Target, a SnoaL-like domain-containing protein from Alteromonadales (possibly one domain of it): MQDTFNRVLLILVSTFLLHACSVTDNKKHLLQNVVDEYYTVYSERTDFERFMAFYDEQAQLEDIIYGNSLNNKKEIRTFFAWDKGQFEMLAGKPVLTISKQVIDGRNVITEGYFNQFKYNGQVLGPWLFVIVHQFNDKYKIIKQTDWINYTPRKQFLGGKNMNQGLHEK

Starting design, a two-helix minibinder of 65 residues: SEERLRRLYKQASPALKEIAEVVRKNLKADLKELEESDDDDSEEAKARIRRILARVNRVLRELKQ

Predicted complex (target, then binder):
């Protein structure tokens, strides 16, 4: 009698735990898909409205090295402004190469580098980065923190290009 | 929360530490070069570099905990 009750209780608890785990895995999978799309759109850099659609209207963006602090989607749009300036990739590379990504709840940390590119006649990059995103329940970005190692540094901060070796095997 | 963000930074720690240390080294060298120039135009650049160094040093301290 007691053994039967304990076995039934264990089955019920185990079933509940498996269901909760599956729901959590589905939400992480959905967020992973959104983040993958974001970086695909960013790396292709051809559809600015699709790129901006990832941001919540009240999204905040801080660039730690450059020193920008942007307080809403409109300011973020003005900052990115893919329709302004002359931009082209060198050697036909994608804009971004991702090396590592970690998801914890609705926080996402992505590590990688911007490939070398030309902007208004200047060759810039490569730029090692860590980007931190926080998403809301609607899978929109509400907070972004950028750590970008800008080079050639003299165009931004002065100094040498210390991103040598990013392309070596 | 701040605690959750710190855990995430520690999970990304090798790459974030690499960025922070490279930037710190470069900015210290840039600051020294600008300090030797003694040009009035360099004062804004020096002040900006010092603010960035403060942010970078804070992150490096957090990553060592």
């Amino acid at each position: 009698m007691q053994d039967t009750f304990n076995r039934v209780l264990l089955i019920l608890v185990s079933t509940f735990l498996l269901h909760a785990c599956s729901v959590t895995d589905n939400k992480k999978h959905l967020l992973q898909n959104v983040v993958d799309e974001y970086y695909t759109v960013y790396s292709e850099r051809t559809d600015f409205e699709r790129f901006m659609a990832f941001y919540d209207e009240q999204a905040q963006l801080e660039d730690i090295i450059y020193g920008n602090s942007l307080n809403n989607k409109k300011e973020i749009r003005t900052f990115f402004a893919w329709d302004k300036g002359q931009f082209e990739m060198l050697a036909g590379k994608p804009v971004l190469t991702i090396s590592k990504q970690v998801i914890d709840g609705r926080n996402v940390i992505t590590e990688g580098y911007f490939n070398q590119f030309k902007y208004n006649g200047q060759v810039l990059g490569p730029w090692l980065f860590v980007i931190v995103h926080q998403f809301n329940d609607k899978y929109k970005i509400i907070k972004q923190t950028d750590w970008i190692n800008y080079t050639p540094r003299k165009q931004f901060l002065g100094g040498k290009n210390m991103n040598q070796g990013l392309h070596e095997k | 929360s701040e605690e959750r963000l710190r855990r995430l930074y520690k999970q990304a720690s090798p790459a974030l530490k690499e960025i922070a240390e490279v930037v710190r080294k470069n900015l210290k060298a840039d600051l020294k070069e600008l300090e030797e120039s003694d040009d009035d135009d360099s004062e804004e650049a020096k002040a900006r570099i010092r603010r960035i160094l403060a942010r970078v040093n804070r992150v490096l301290r957090e990553l060592k905990q």

The site is a stretch of target strands bearing hydrophobic I109, L128, F129, V130, V132 and W147, with charged K100, D104 and E111 nearby. Target loops add I64, I65, Y66, R153, L157 and M162. The binder's first helix runs across the strands, while its second lies by target residues 64 to 66 and W147.

All structures and binding outcomes here come from computational prediction, not laboratory measurement. Every edit is made in the binder, on the current lead, which at first is the starting design.

Problem: Describe how the variant with L8->K and R48->E binds compared with the current lead.

Solution: It is predicted to bind more weakly, and cannot be placed reliably on the target. Binder L8, in the first helix, rests against target D104, N107 and I109, while R48, in the second, hydrogen-bonds to the backbone of target Y66. Lysine puts charge beside a hydrophobic side chain, and glutamate cannot donate that hydrogen bond. Either could be responsible.

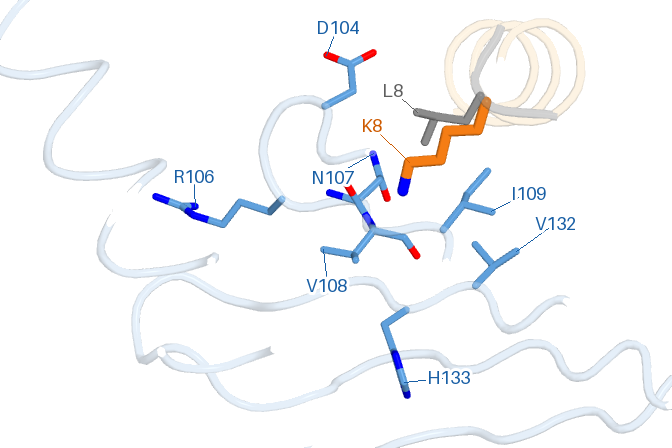
L8->K laid onto the earlier design's pose near target D104, N107 and I109, with the old side chain gray, the new one orange and target residues blue. Each close-up shows one of several predicted models, with close polar atoms joined by dashes; a bond that most other predictions lack is treated as absent in the text.

Problem: Would N26->Q with D30->L hurt how this binder sticks to the target?

Solution: Yes, it is predicted to hurt, leaving the binding position uncertain. Late in the first helix, binder N26 meets target R153 and D30 meets target G158. Leucine may suit this polar loop poorly, but its effect cannot be separated from that of the longer glutamine.

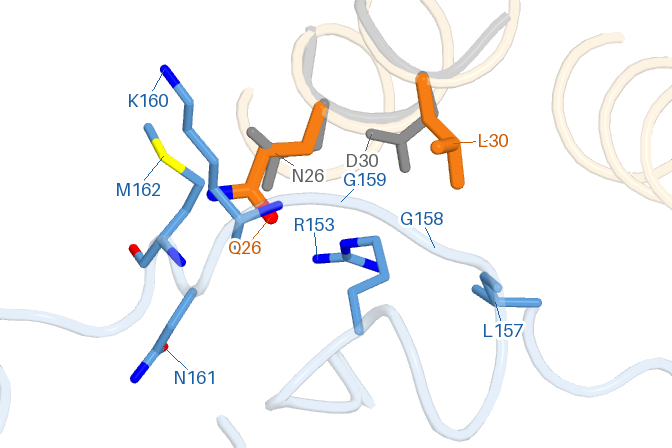
N26->Q and D30->L laid onto the earlier design's pose near target R153 and G158.

Problem: True or false: V56->A would cost the binder some of its binding.

Solution: True, the model predicts a loss and finds no dependable pose. Binder V56, in the second helix, only grazes target I65 and W147, so direct contacts explain little. Its bulk may support the packing between the helices and this hydrophobic patch.

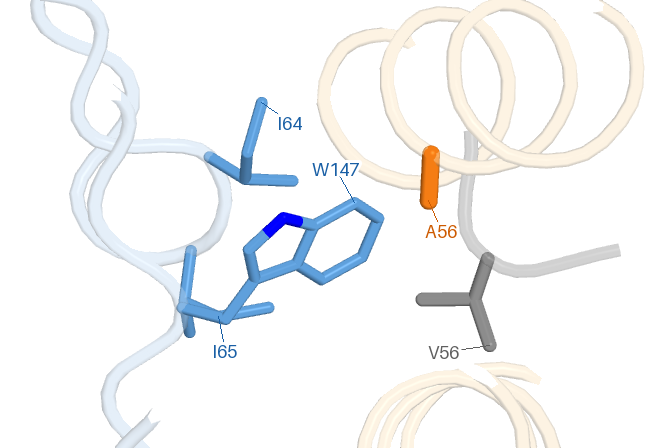
V56->A with target I64, I65 and W147.

Problem: Report the expected binding outcome of V23->T.

Solution: It is likely comparable to the current lead, which stays. Threonine has nearly valine's shape and keeps this first-helix position against target I65, apparently tolerating the added hydroxyl. Binder I19 also reaches target W147, and I52 reaches target I64 and G67, without a clear benefit.

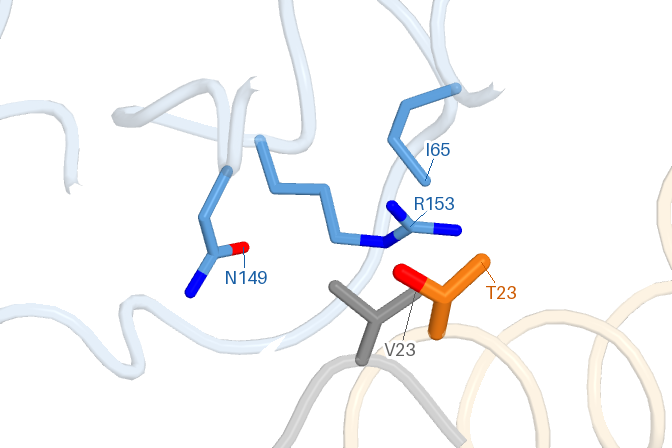
V23->T with target I65, N149 and R153.

Problem: What happens to binding in the N26->Y variant?

Solution: It is predicted to stay put, and the edit is not kept. Binder N26 touches target R153, whereas the larger tyrosine lies against target M162. One loop contact seems to substitute for another.

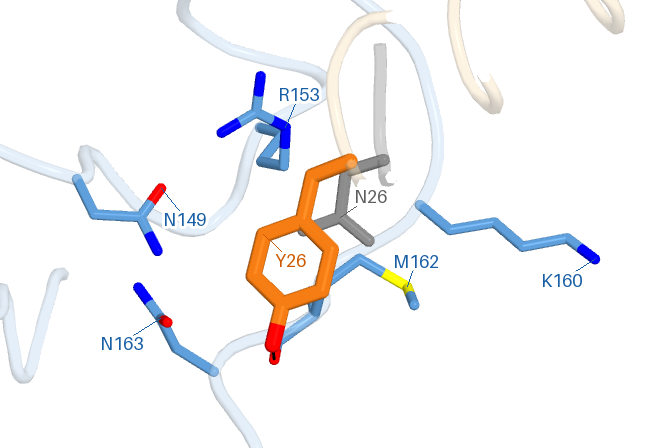
N26->Y with target R153 and M162.

Problem: True or false: with L8->F and D30->E, the binder no longer binds as well as the current lead.

Solution: True, it is expected to bind less well, with no trustworthy placement. A rigid ring may not fit where binder L8 nestles among target D104, N107 and I109. Glutamate keeps the charge of D30, beside target G158, and looks the milder change, though this variant cannot assign blame.

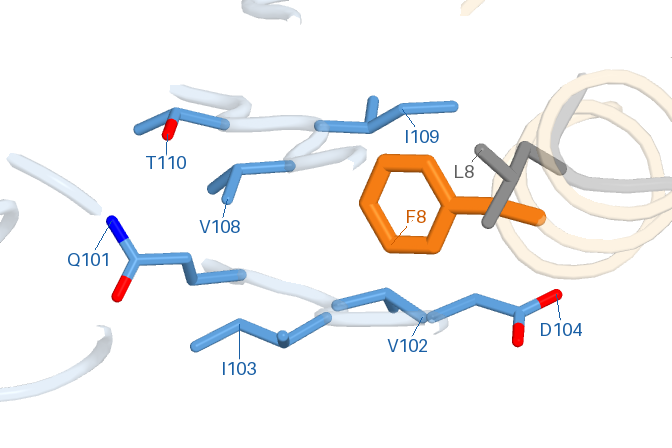
L8->F laid onto the earlier design's pose near target V102, D104 and I109.

Problem: Describe how the variant with I19->A and R48->T binds compared with the current lead.

Solution: Modelled binding is weaker, and the pose is unresolved. Binder I19, midway along the first helix, covers target L128 and F129, and alanine would leave much of that surface bare. Threonine is probably too short to replace the hydrogen bond from R48 to target Y66. Both losses are plausible causes.

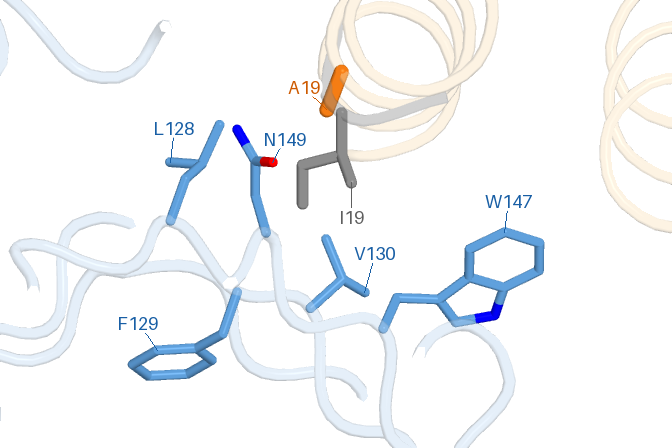
I19->A laid onto the earlier design's pose near target L128, F129 and W147.

Problem: Would A45->E with V59->L hurt binding?

Solution: No, it is predicted to help, and this variant becomes the current lead. Both edits lie in the second helix. Binder A45 has no consistent target contact, while E45 brushes target R153 and L157, bringing negative charge near the arginine. L59 sits against target W147 as valine does, perhaps covering the ring more fully. The credit belongs to the pair.

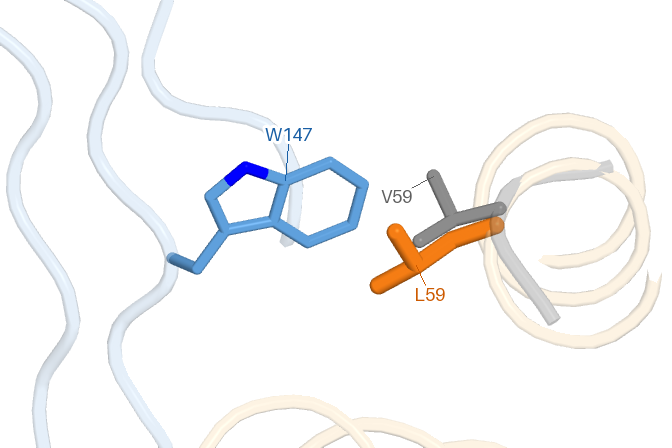
V59->L with target W147.

Problem: True or false: L16->F with R48->K would cost the binder some of its binding.

Solution: True, a large loss is predicted, with no convincing pose. Binder L16, in the first helix, fits against target V130 and W147, where phenylalanine may be too bulky. Lysine keeps the positive charge of R48 near target R153, but may miss its hydrogen bond to the target Y66 backbone.

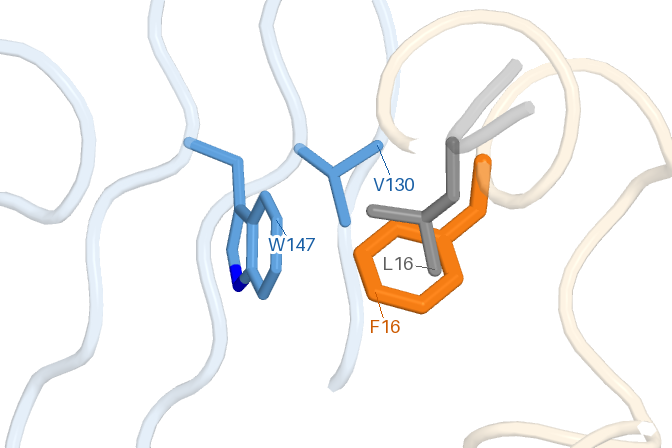
L16->F with target V130 and W147.

Problem: Report the expected binding outcome of L16->I.

Solution: It is likely much impaired, and the binder cannot be positioned with confidence. Isoleucine matches leucine in size and hydrophobicity, but branches next to the backbone. The fit against target V130 and W147 therefore seems to depend on leucine's shape, a reading consistent with the phenylalanine variant.

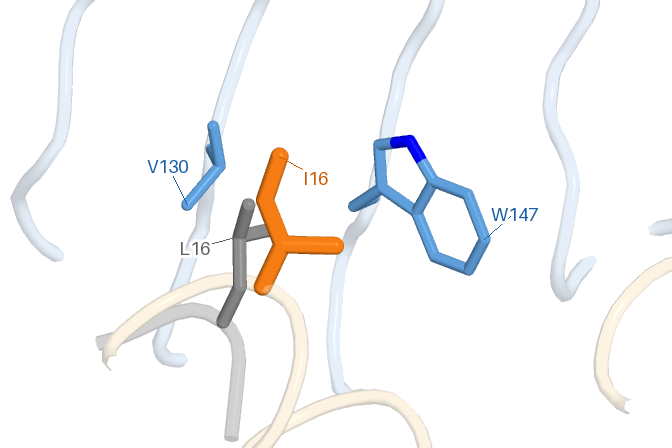
L16->I with target V130 and W147.

Problem: What happens to binding in the variant with L5->P and R7->L?

Solution: It is predicted to go down. Near the start of the current lead's first helix, L5 touches target N107 and Q134, and R7 forms a salt bridge with target D104. Neither replacement holds a lasting contact, although binder Y9 now meets target I109. Leucine removes the charge pairing, and proline may also distort the helix.

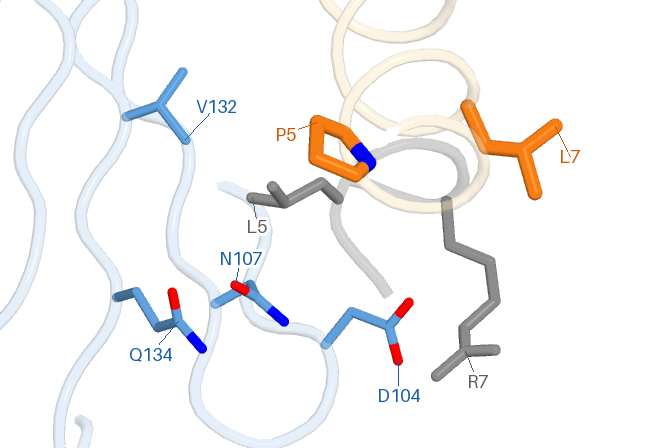
L5->P and R7->L with target D104, N107 and Q134.

Problem: True or false: with Q11->E, the binder no longer binds as well as the current lead.

Solution: False, it is predicted to bind better and becomes the current lead. Binder Q11, in the first helix, hydrogen-bonds to target K100 through a backbone contact and leans on target V102. Glutamate preserves both and adds a salt bridge with K100. Since the shape hardly changes, the charge is the likely reason.

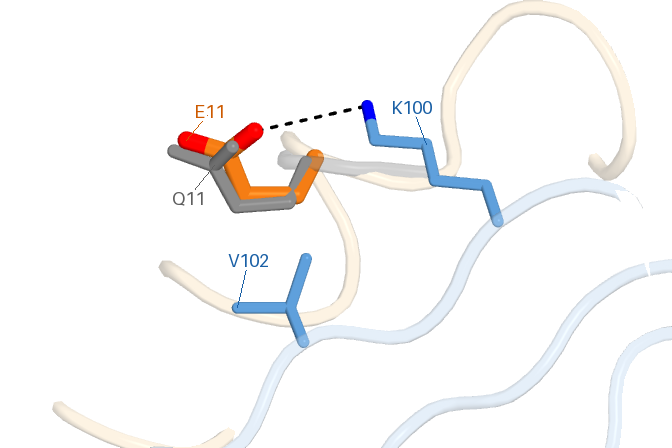
Q11->E with target K100 and V102.

Problem: Describe how the variant with A12->F and V23->Y binds compared with the current lead.

Solution: It is predicted to bind far more weakly, in a shifted pose. Binder A12 tucks against target I109 and V130, whereas F12 leaves V130 and spreads over target K100, Q101, V102, I109 and E111. Y23 keeps valine's contact with target I65 and hydrogen-bonds to target N163. Meanwhile, binder E11 loses target V102 and its K100 salt bridge, and L8 loses target N107. The added bulk probably pries the helix out of place, despite the new contacts.

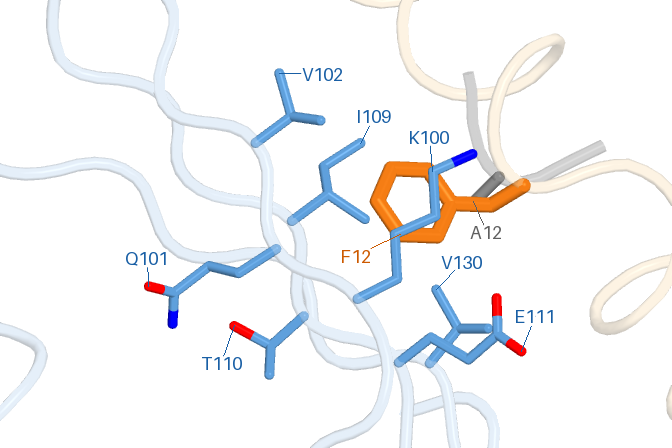
A12->F with target K100, V102, I109, E111 and V130.

Problem: Would E11->Q with L59->V hurt binding?

Solution: Yes, it is predicted to hurt badly. Glutamine gives up the salt bridge with target K100. Valine still touches target W147, but binder A12 and L16 both lose target V130, suggesting a looser seat on the strands. Binder E45 remains, so it appears unable to sustain the earlier gains alone.

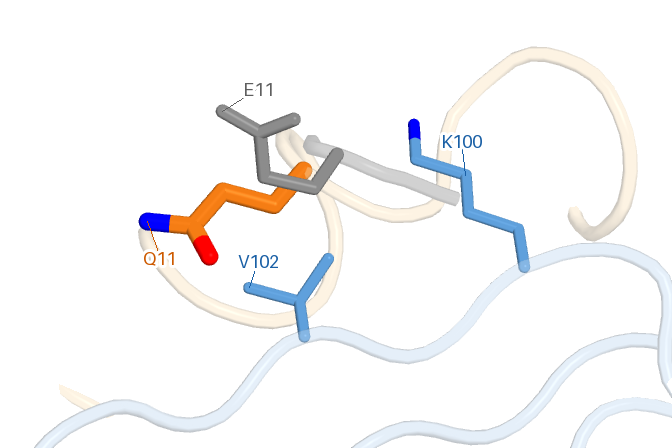
E11->Q with target K100 and V102.

Problem: True or false: V23->T with D30->E would cost the binder some of its binding.

Solution: False, a gain is predicted, and this variant becomes the current lead. T23 stays against target I65, which binder I19 now touches too. D30 has a salt bridge with target R153 at this stage, and the longer E30 keeps it. The contacts give no clear explanation. V23->T alone is neutral on the starting design, but that does not establish which edit helps here.

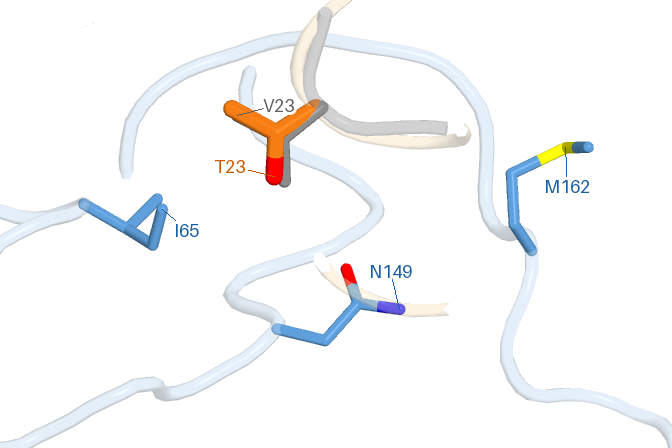
V23->T with target I65, N149 and M162.

Problem: Report the expected binding outcome of I52->V.

Solution: It is likely comparable, and the current lead stays. In the second helix, the shorter valine keeps target I65 but gives up target G67. Binder L27 also leaves target R153, and E30 loses its salt bridge there, so these contacts seem to have some slack.

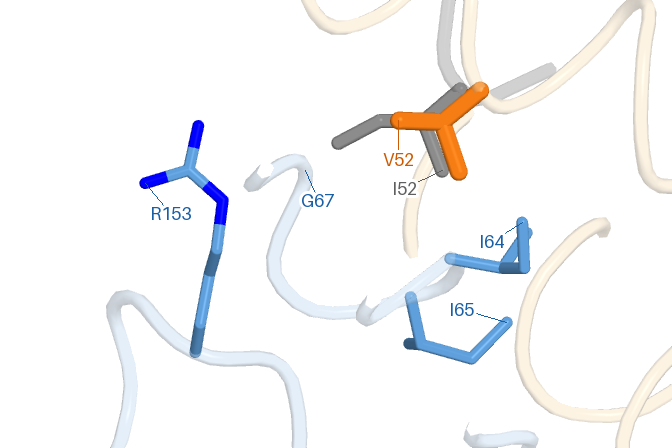
I52->V with target I64, I65, G67 and R153.

Problem: What happens to binding in the E2->D variant?

Solution: It is predicted to stay put, so the edit is not kept. Neither acid, at the tip of the first helix, regularly touches the target. The distant salt bridge from binder E30 to target R153 again disappears, suggesting it is not essential.

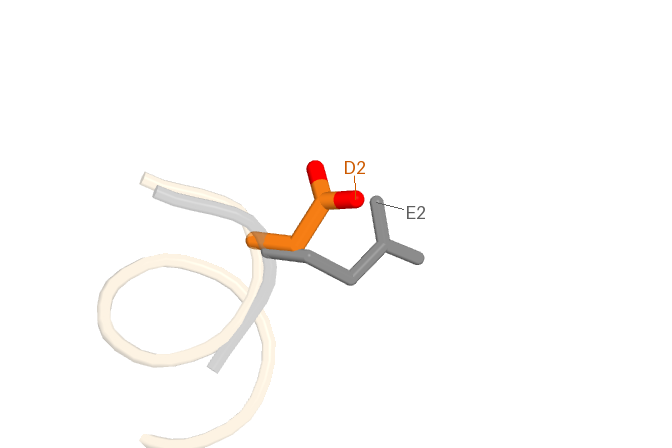
E2->D, with no target residue close enough to be drawn.

The best design overall carries Q11->E, V23->T, D30->E, A45->E and V59->L. It has a confidently modelled interface and is predicted to bind far better than the start.

Final design: SEERLRRLYKEASPALKEIAEVTRKNLKAELKELEESDDDDSEEEKARIRRILARVNRLLRELKQ

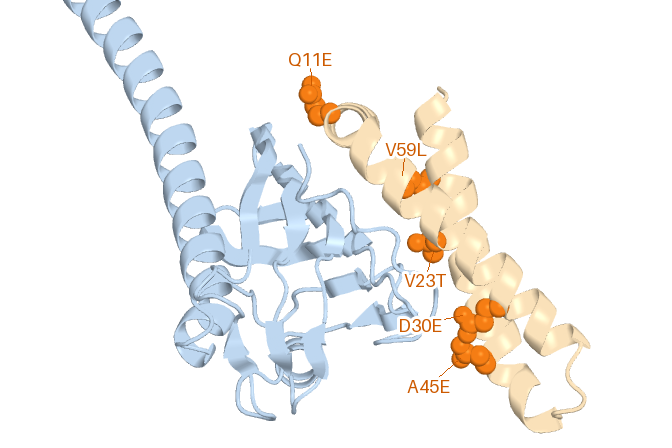
The final complex, with the target pale blue, the binder pale orange and side chains that differ from the start as orange spheres.

The predictions favor a closely fitted hydrophobic face on the first helix, with complementary charges around it. The clearest single-edit preferences are leucine at binder position 16 against target V130 and W147, glutamate at 11 beside target K100, and valine over alanine at 56. Paired edits give less certain support for L8 against target I109, a small A12, I19 over target L128 and F129, L59 on target W147, and R48 reaching the target Y66 backbone. The favored design also has positive charge near target D104 and acids at 30 and 45 toward target R153.

Binder positions 2, 23, 26 and 52 tolerate the single edits tried. The predictions argue against reshaping L16 or trimming V56 and, more tentatively, against aromatic bulk at 8 or 12, charge at 8, proline at 5, shrinking I19 or replacing R48.